# Fitting a nanobody to an Akkermansia PDZ domain

A site that mixes exposed backbone, nonpolar side chains and charged groups poses a threefold chemical problem. A binder must align hydrogen bonds, cover the nonpolar surface without crowding it, and leave each charge either paired or in water. Here the site belonged to a PDZ domain-containing protein from Akkermansia, and the binder was a 119-residue nanobody. All structures and binding outcomes described were predicted by computation, and none was measured.

Target sequence: MPEDLGRALVIVKVQKDGPCSSAGILPGDVLLMAGGNKVDGVEKLERLLPSSGKLTVTVRRNQENRKVDLQF

Starting nanobody: QLQLVESGGGLVQAGGSLRLSCTASGRPYNMGWFRQGPGKEREFVALISWSGGITYYADSVKGRFTISRDNAKNTLYLQMNSLKSEDTAVYYCAAELRAHWLVMPVDYWGKGTRVTVSS

Predicted starting complex, target first:
């Protein structure tokens, strides 16, 4: 039920010319996976963000999952 | 603990309009609407920043739905126009307790309000 859905992480800011913009991520995308890990909180997301290099993420948009690579 | 209470759902003919409301018991940061249709997973509908100046919409609702908020009343709204059968769903209010630079974590969900669009 609603309480059992866990946290959703909704992309709210996409910097122009940043990793998300270059990968085609849009505000409103729901972040599901990063680095092969389910992301259910801000703290986990921040541990997975690299200072440089590639991070594969899965986002949901319009009932479809999209797996994209972010380049930092 | 923040409480979110939705209202305004109901039965409406295709092409019609409904306005959903969500009253929060406190002062959340960003807020949004999600929905879950029959046999589908919960999906993003719309999001509004805590100041009200920034909004985002799923492509399926752009031009038909308008999200707004009244921070004096701690109330979030969703004006739904030109409704389609595909809009039939339980609509959930979502709220963020603490701002983040990249994402809105949904810290609280409402219980949902049902919208049924008949053809």
């Amino acid at each position: 039920m609603p309480e059992d859905l866990g946290r959703a992480l909704v992309i709210v800011k996409v910097q122009k010319d940043g990793p998300c913009s270059s990968a085609g991520i849009l505000p409103g995308d729901v972040l599901l996976m990063a680095g092969g890990n389910k992301v259910d909180g801000v703290e986990k997301l921040e541990r997975l963000l690299p200072s440089s290099g590639k991070l594969t993420v899965t986002v949901r948009r319009n009932q479809e999952n999209r797996k994209v690579d972010l380049q930092f | 603990q923040l409480q979110l209470v939705e209202s305004g759902g109901g039965l409406v003919q295709a092409g019609g309009s409904l306005r959903l409301s969500c009253t929060a018991s406190g002062r959340p940061y960003n807020m949004g609407w999600f929905r879950q249709g029959p046999g589908k997973e919960r999906e993003f509908v719309a999001l509004i920043s805590w100041s009200g100046g920034i909004t985002y919409y799923a492509d399926s609702v752009k031009g038909r739905f308008t999200i707004s908020r009244d921070n004096a009343k701690n109330t979030l709204y969703l004006q739904m126009n030109s409704l389609k059968s595909e809009d039939t769903a339980v609509y959930y209010c979502a709220a963020e307790l603490r701002a983040h630079w990249l994402v809105m974590p949904v810290d609280y969900w409402g219980k949902g309000t049902r919208v049924t669009v008949s053809s």

Numbering runs sequentially along each chain, without an antibody scheme. In the starting model, nanobody residues L102, M104 and V106 paired backbone to backbone with the target between A8 and K13. Nearby, the nanobody's F34, F44, L47 and Y56 covered a patch around target V10 and V12. A script chose the replacements, and each variant was compared with the reference, the best design up to that point.

## M104→L and V106→M

Nanobody M104 and V106 made backbone hydrogen bonds to target V10 and A8, respectively, and V106 also rested against A8. With leucine at 104 and methionine at 106, the variant ranked lower. It could not be placed reliably on the target, and neither replacement could be blamed separately.

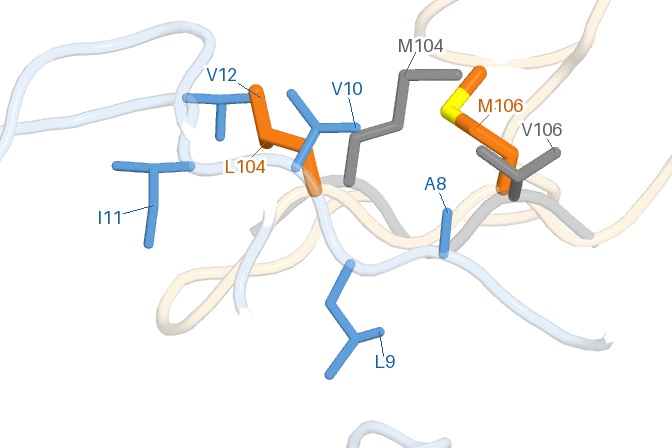
M104→L and V106→M laid onto the earlier pose near target A8 to V12, with old side chains gray, new ones orange and target residues blue. Here and below, any dashes link polar atoms that lie close in one sampled model; the description keeps to bonds found in a majority of the models.

## V103→I

Nanobody V103 touched target L9, V10, I11 and L45, and isoleucine enlarged it by one carbon. Predicted affinity was lower. No dependable bound structure emerged, so contacts could not explain why this conservative change was unfavorable in the starting design.

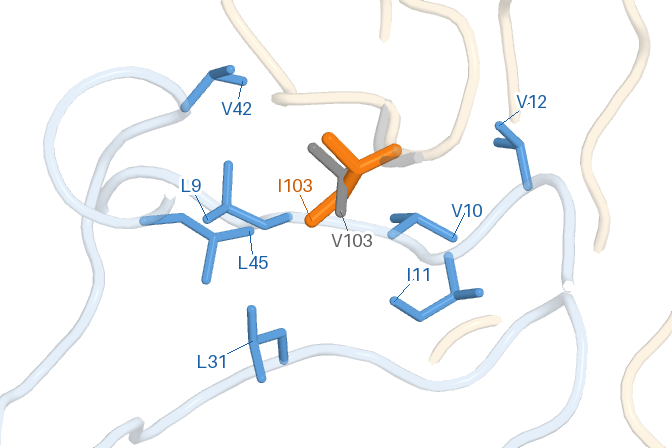
V103→I among target L9, V10, I11, V42 and L45.

## V106→A

Alanine shortened nanobody V106, which lay against target A8 and bonded to its backbone. The variant ranked lower, and its binding geometry was uncertain. Valine favors an extended backbone more than alanine does, so the replacement may have cost both packing and loop shape.

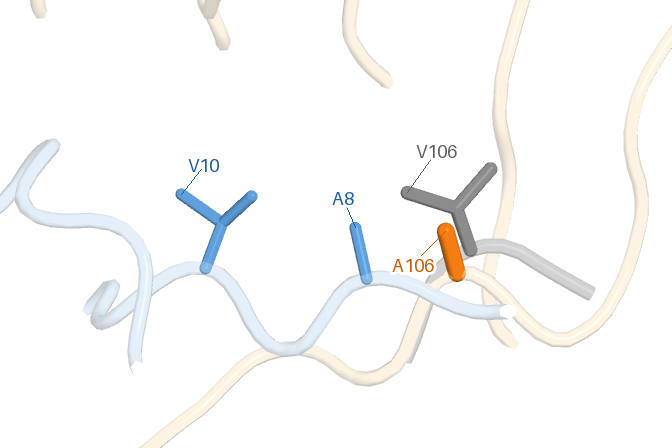
V106→A beside target A8 and V10.

## H100→L and D107→L

Nanobody H100 touched target V42 and hydrogen-bonded to E46, while D107 formed a salt bridge with target R7. Replacing both with leucine lowered predicted affinity. The new contacts were unresolved, but a leucine side chain can make neither polar interaction, and either loss might have mattered.

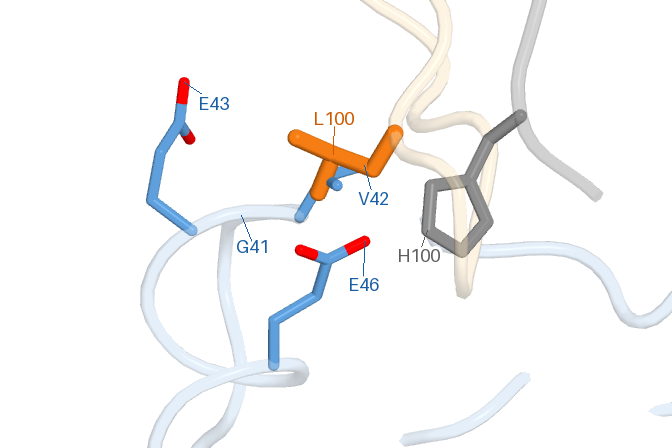
H100→L laid onto the earlier pose near target V42 and E46.

## V103→R

Arginine replaced nanobody V103 among target L9, V10, I11 and L45. This variant ranked below the reference and had no trustworthy placement. A long, charged side chain was probably hard to accommodate among nonpolar neighbors that could not replace its hydrogen bonds to water.

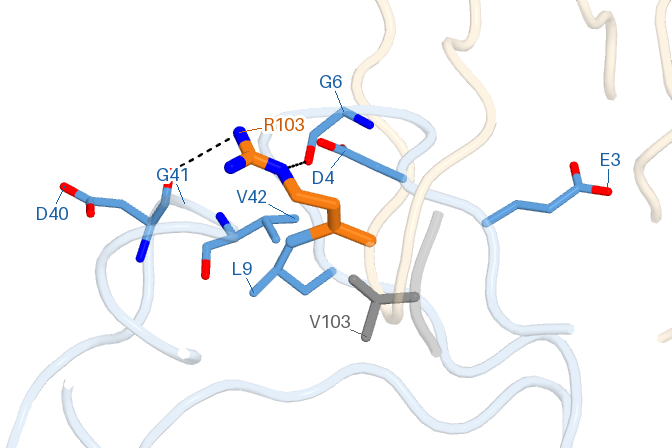
V103→R with target E3, D4, L9, D40 and V42.

## L102→F

Nanobody L102, whose backbone paired with target V12 and K13, became phenylalanine. Predicted affinity fell. The complex was too uncertain to show what the ring did, and the starting design remained the reference.

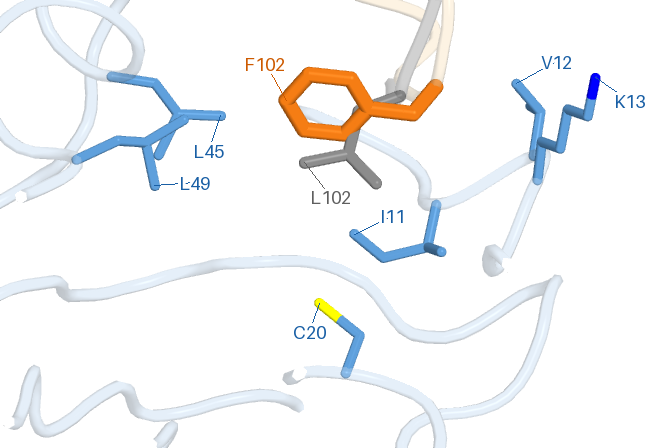
L102→F with target I11, V12, K13 and L45.

## N30→Y and P105→Q

Nanobody N30 only grazed target V12, and P105 lay against target V42. With tyrosine at 30 and glutamine at 105, the variant ranked higher and became the reference.

Y30 now packed against target V12, while Q105 contacted target R7, L9 and V42 and hydrogen-bonded to the V42 backbone. Nanobody L102 gained contact with target K13, although V103 lost its contacts with target L9, V10 and L45. Tyrosine's broader surface and glutamine's reach and amide group were both plausible benefits, but their effects were not separated.

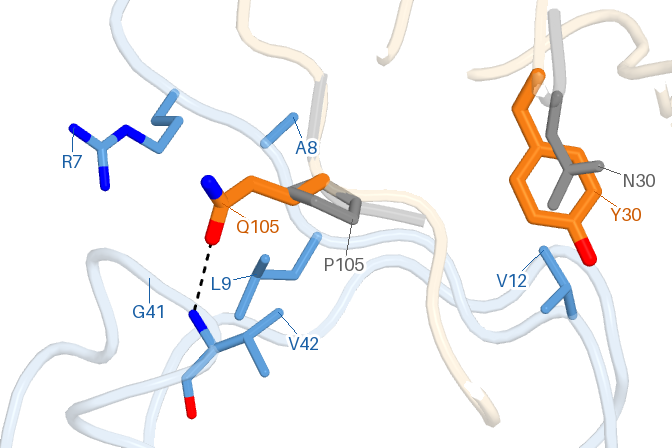
P105→Q and N30→Y with target R7, L9, V12 and V42.

## V103→L and V106→F

Nanobody V103 now touched only target I11, and V106 still paired with and rested on target A8. Changing them to leucine and phenylalanine, respectively, gave lower predicted affinity. No reliable arrangement was found. Altered branching at 103 or a bulky ring at 106 could have disturbed the backbone pairing.

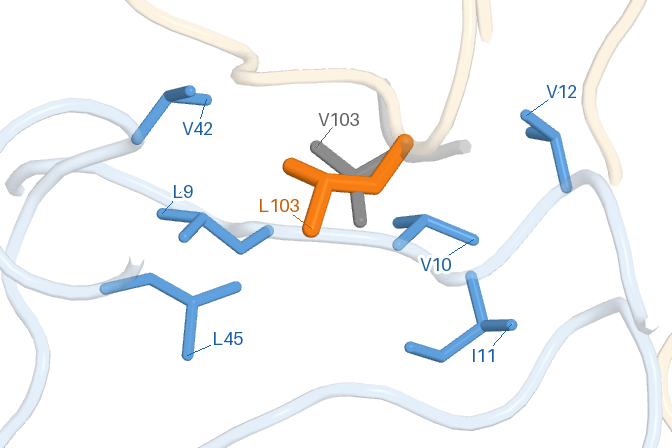
V103→L among target L9, I11, V42 and L45.

## L102→Y

Tyrosine replaced nanobody L102, which paired with the backbone of target V12 and K13 and leaned on K13. The variant ranked higher, and Y102 was carried forward.

The existing contacts survived, joined by a hydrogen bond to target Q15. Tyrosine's hydroxyl may have suited this polar edge of the site. Phenylalanine, which lacks that group, had ranked lower, but in a different reference, so the comparison was only suggestive.

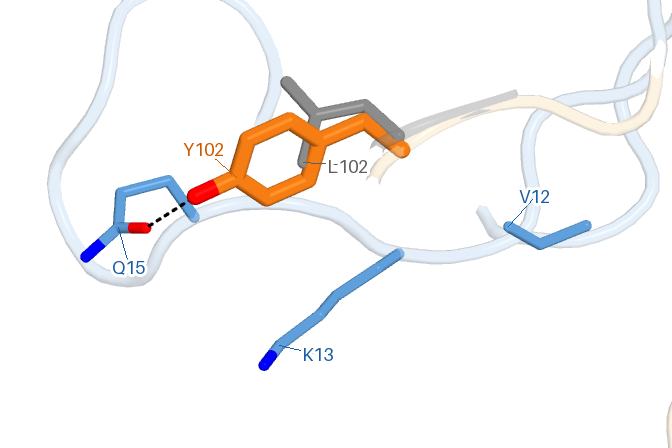
L102→Y beside target V12, K13 and Q15.

## L47→H and Y56→T

Nanobody L47 covered target V10 and V12, and Y56 covered target V12 and P27. With histidine at 47 and threonine at 56, predicted affinity was far lower.

H47 retained only V12, and T56 only P27. Elsewhere, nanobody Y30 and F34 lost contact with target V12 and A8, respectively, and D59 lost a hydrogen bond to target N62. Together, the polar histidine and short threonine probably covered this hydrophobic patch poorly.

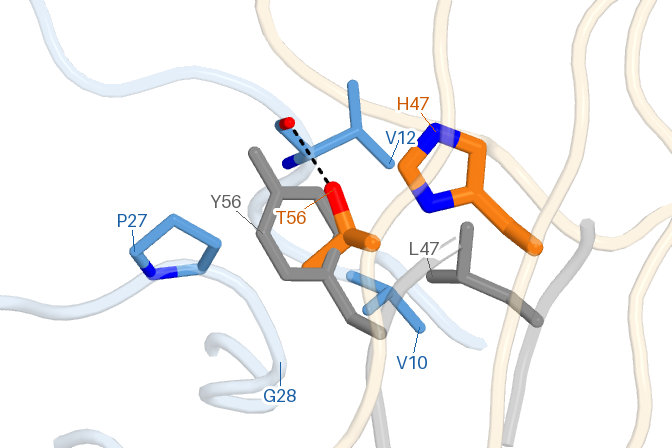
Y56→T and L47→H near target V10, V12, P27 and G28.

## V106→L

Leucine replaced nanobody V106, the packing and backbone partner of target A8. The variant ranked far lower, with no credible bound geometry. Since alanine had also been unfavorable, the position seemed to need valine's particular size and its branching close to the backbone, beyond simple hydrophobicity.

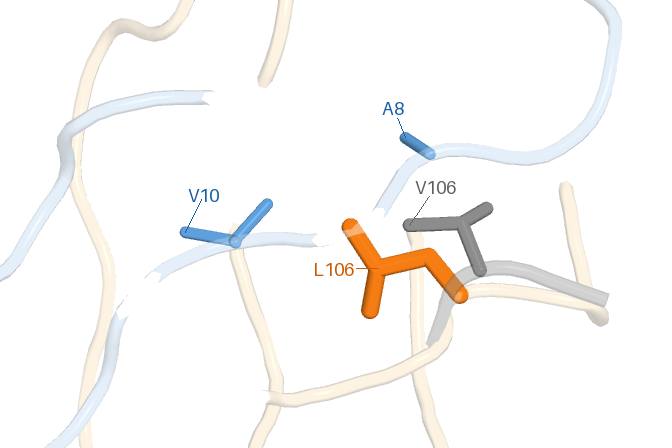
V106→L beside target A8 and V10.

## W101→E

Nanobody W101, which made only glancing contact with target V12 and K13, became glutamate. Predicted affinity was higher, and this variant became the reference. E101 formed a salt bridge with target K13. The gain plausibly came from exchanging a large ring that did little at the interface for a charge complementary to the nearby lysine.

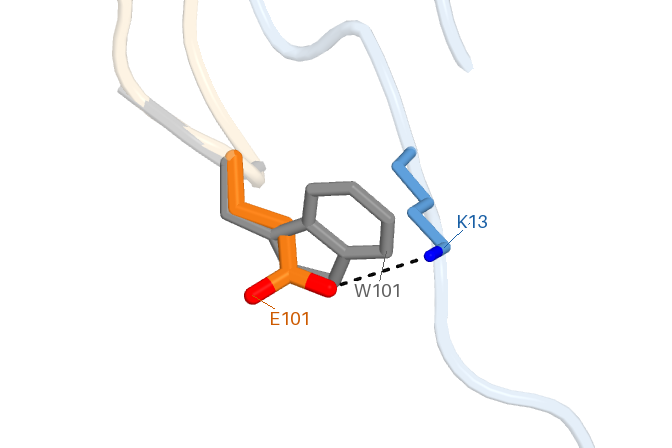
W101→E beside target K13.

## M104→Y and D107→N

Nanobody M104 paired with the backbone of target V10, and D107 balanced the charge of target R7. Tyrosine at 104 and asparagine at 107 left the variant ranking far lower, without a well-defined complex. Neutral asparagine could not preserve the salt bridge, a likely cost, though the ring at 104 might also have interfered.

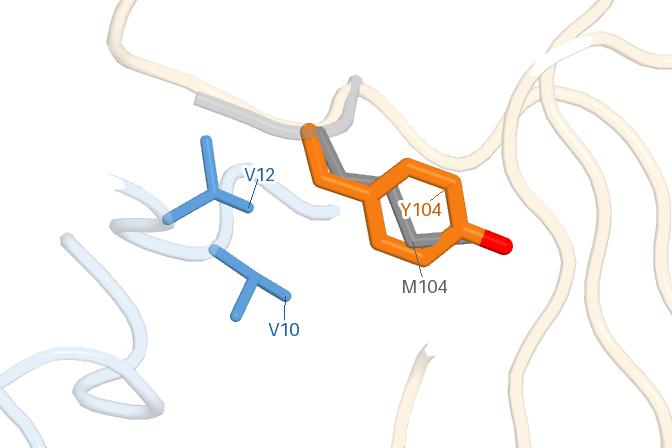
M104→Y near target V10 and V12.

## H100→V and Y102→Q

In this reference, nanobody H100 touched target V42, while Y102 paired with target V12 and K13 and lay against K13. Valine at 100 and glutamine at 102 gave much lower predicted affinity.

Both new residues kept those contacts. Nanobody L47, however, lost target V10, and V103 exchanged target I11 for L9. These shifts hinted at altered seating but did not explain so large a decline.

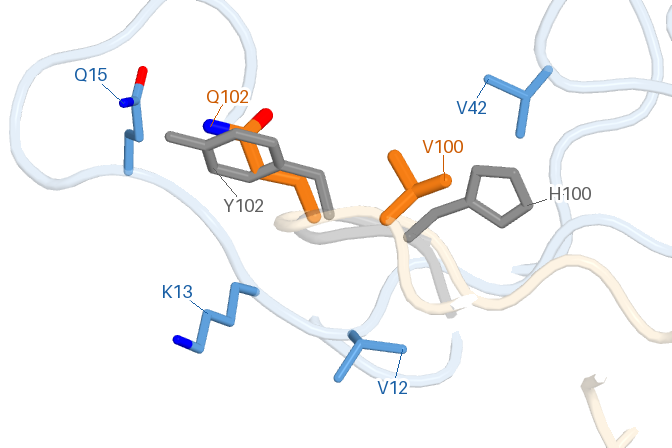
Y102→Q and H100→V with target V12, K13, Q15 and V42.

## Y56→I and V103→I

Nanobody Y56 contacted target V12 and P27, and V103 contacted target I11. When both became isoleucine, the variant ranked higher and took over as the reference.

I56 preserved the tyrosine's contacts, and I103 reached target L9, I11 and V42. Yet V103→I alone had ranked lower in the starting design. Intervening changes, including the reduced packing at 103 after N30→Y and P105→Q, may have made room for the extra carbon. Alternatively, I56 may have supplied the gain.

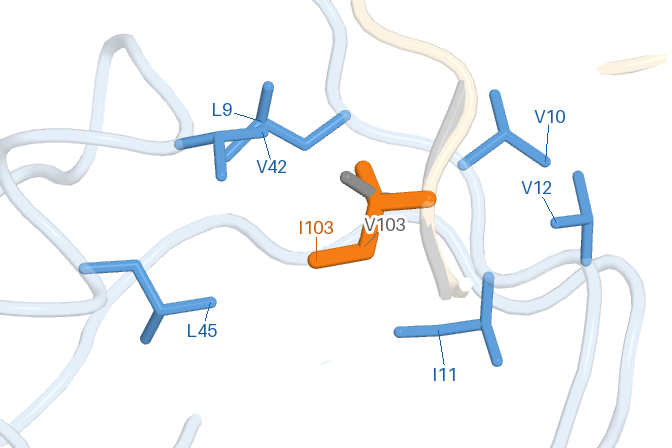
V103→I among target L9, I11, V42 and L45.

## I56→Y and Q105→E

Nanobody I56, against target V12 and P27, reverted to tyrosine. Glutamate replaced Q105, which touched target R7, L9 and V42 and bonded to the V42 backbone. Predicted affinity was lower.

Y56 kept the same partners. E105 retained its V42 interactions and gained a salt bridge to target R7, but lost L9. Because R7 already had a partner in nanobody D107, another charge may have added little. The reversion at 56 could also have caused the decline.

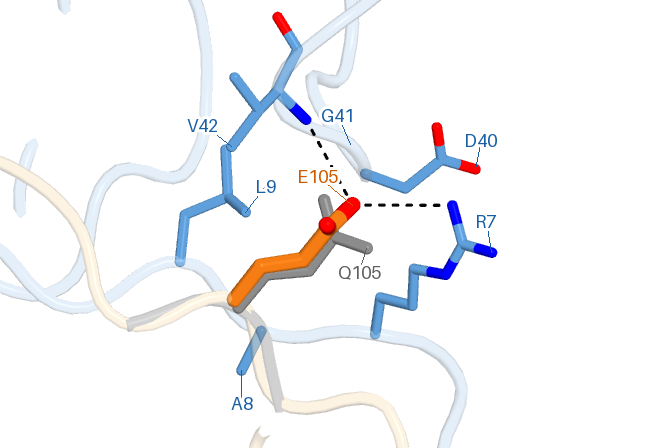
Q105→E near target R7, L9 and V42.

## M104→A and Q105→A

Alanines replaced nanobody M104, the backbone partner of target V10, and Q105, which spanned target R7, L9 and V42. The variant ranked lower.

A104 kept its backbone bond. A105 still touched R7 and L9 but lost both packing and hydrogen bonding with V42. Nanobody Y102 and D107 gained packing against target Q15 and R7, respectively, while L47 lost target V10. The loss at V42 was a plausible cause, although removing the methionine may have contributed.

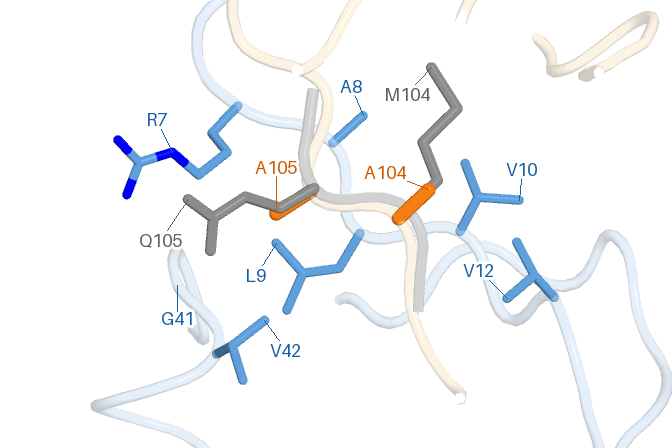
Q105→A and M104→A with target R7, L9, V10 and V42.

## The resulting design

The best design was the reference established by Y56→I and V103→I, which also carried N30→Y, W101→E, L102→Y and P105→Q. It ranked far higher than the start, and its interface was predicted with confidence.

Final nanobody: QLQLVESGGGLVQAGGSLRLSCTASGRPYYMGWFRQGPGKEREFVALISWSGGITIYADSVKGRFTISRDNAKNTLYLQMNSLKSEDTAVYYCAAELRAHEYIMQVDYWGKGTRVTVSS

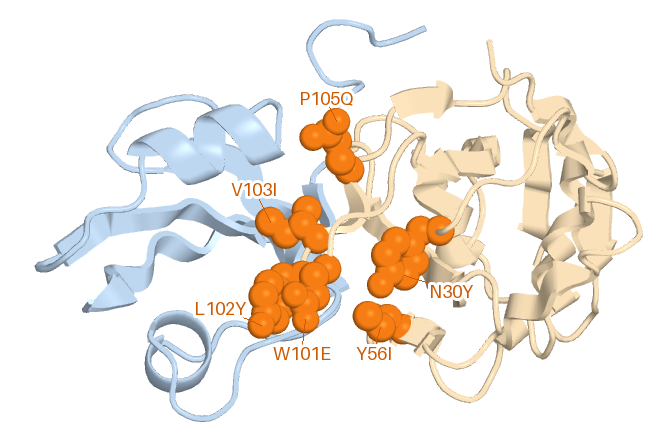
The final complex, with the target pale blue, the nanobody pale orange and side chains that differ from the start as orange spheres.

## What the predictions favored

The predictions favored an extended nanobody loop whose positions 102, 104 and 106 paired with the target backbone. Along it, they preferred tyrosine at 102 against target K13, glutamine at 105 reaching target V42, and compact valine at 106 against target A8. Position 103 suited a branched hydrophobic residue whose best size appeared to depend on the surrounding design. H100 and M104 were retained, though neither was changed alone.

Acidic residues were favored at nanobody positions 101 and 107. The D107 salt bridge to target R7 persisted in the final model. The E101 bridge to target K13 and the Y102 bond to target Q15 did not, leaving those explanations tentative. Outside the loop, nanobody Y30, F34, F44, L47 and I56 supplied aromatic or aliphatic cover for the patch around target V10, V12 and P27.

The predictions disfavored arginine at 103, phenylalanine at 102, and either shrinking or enlarging V106. Paired replacements also argued against neutralizing D107, trimming 104 and 105 to alanine, or placing polar histidine and threonine over the hydrophobic patch.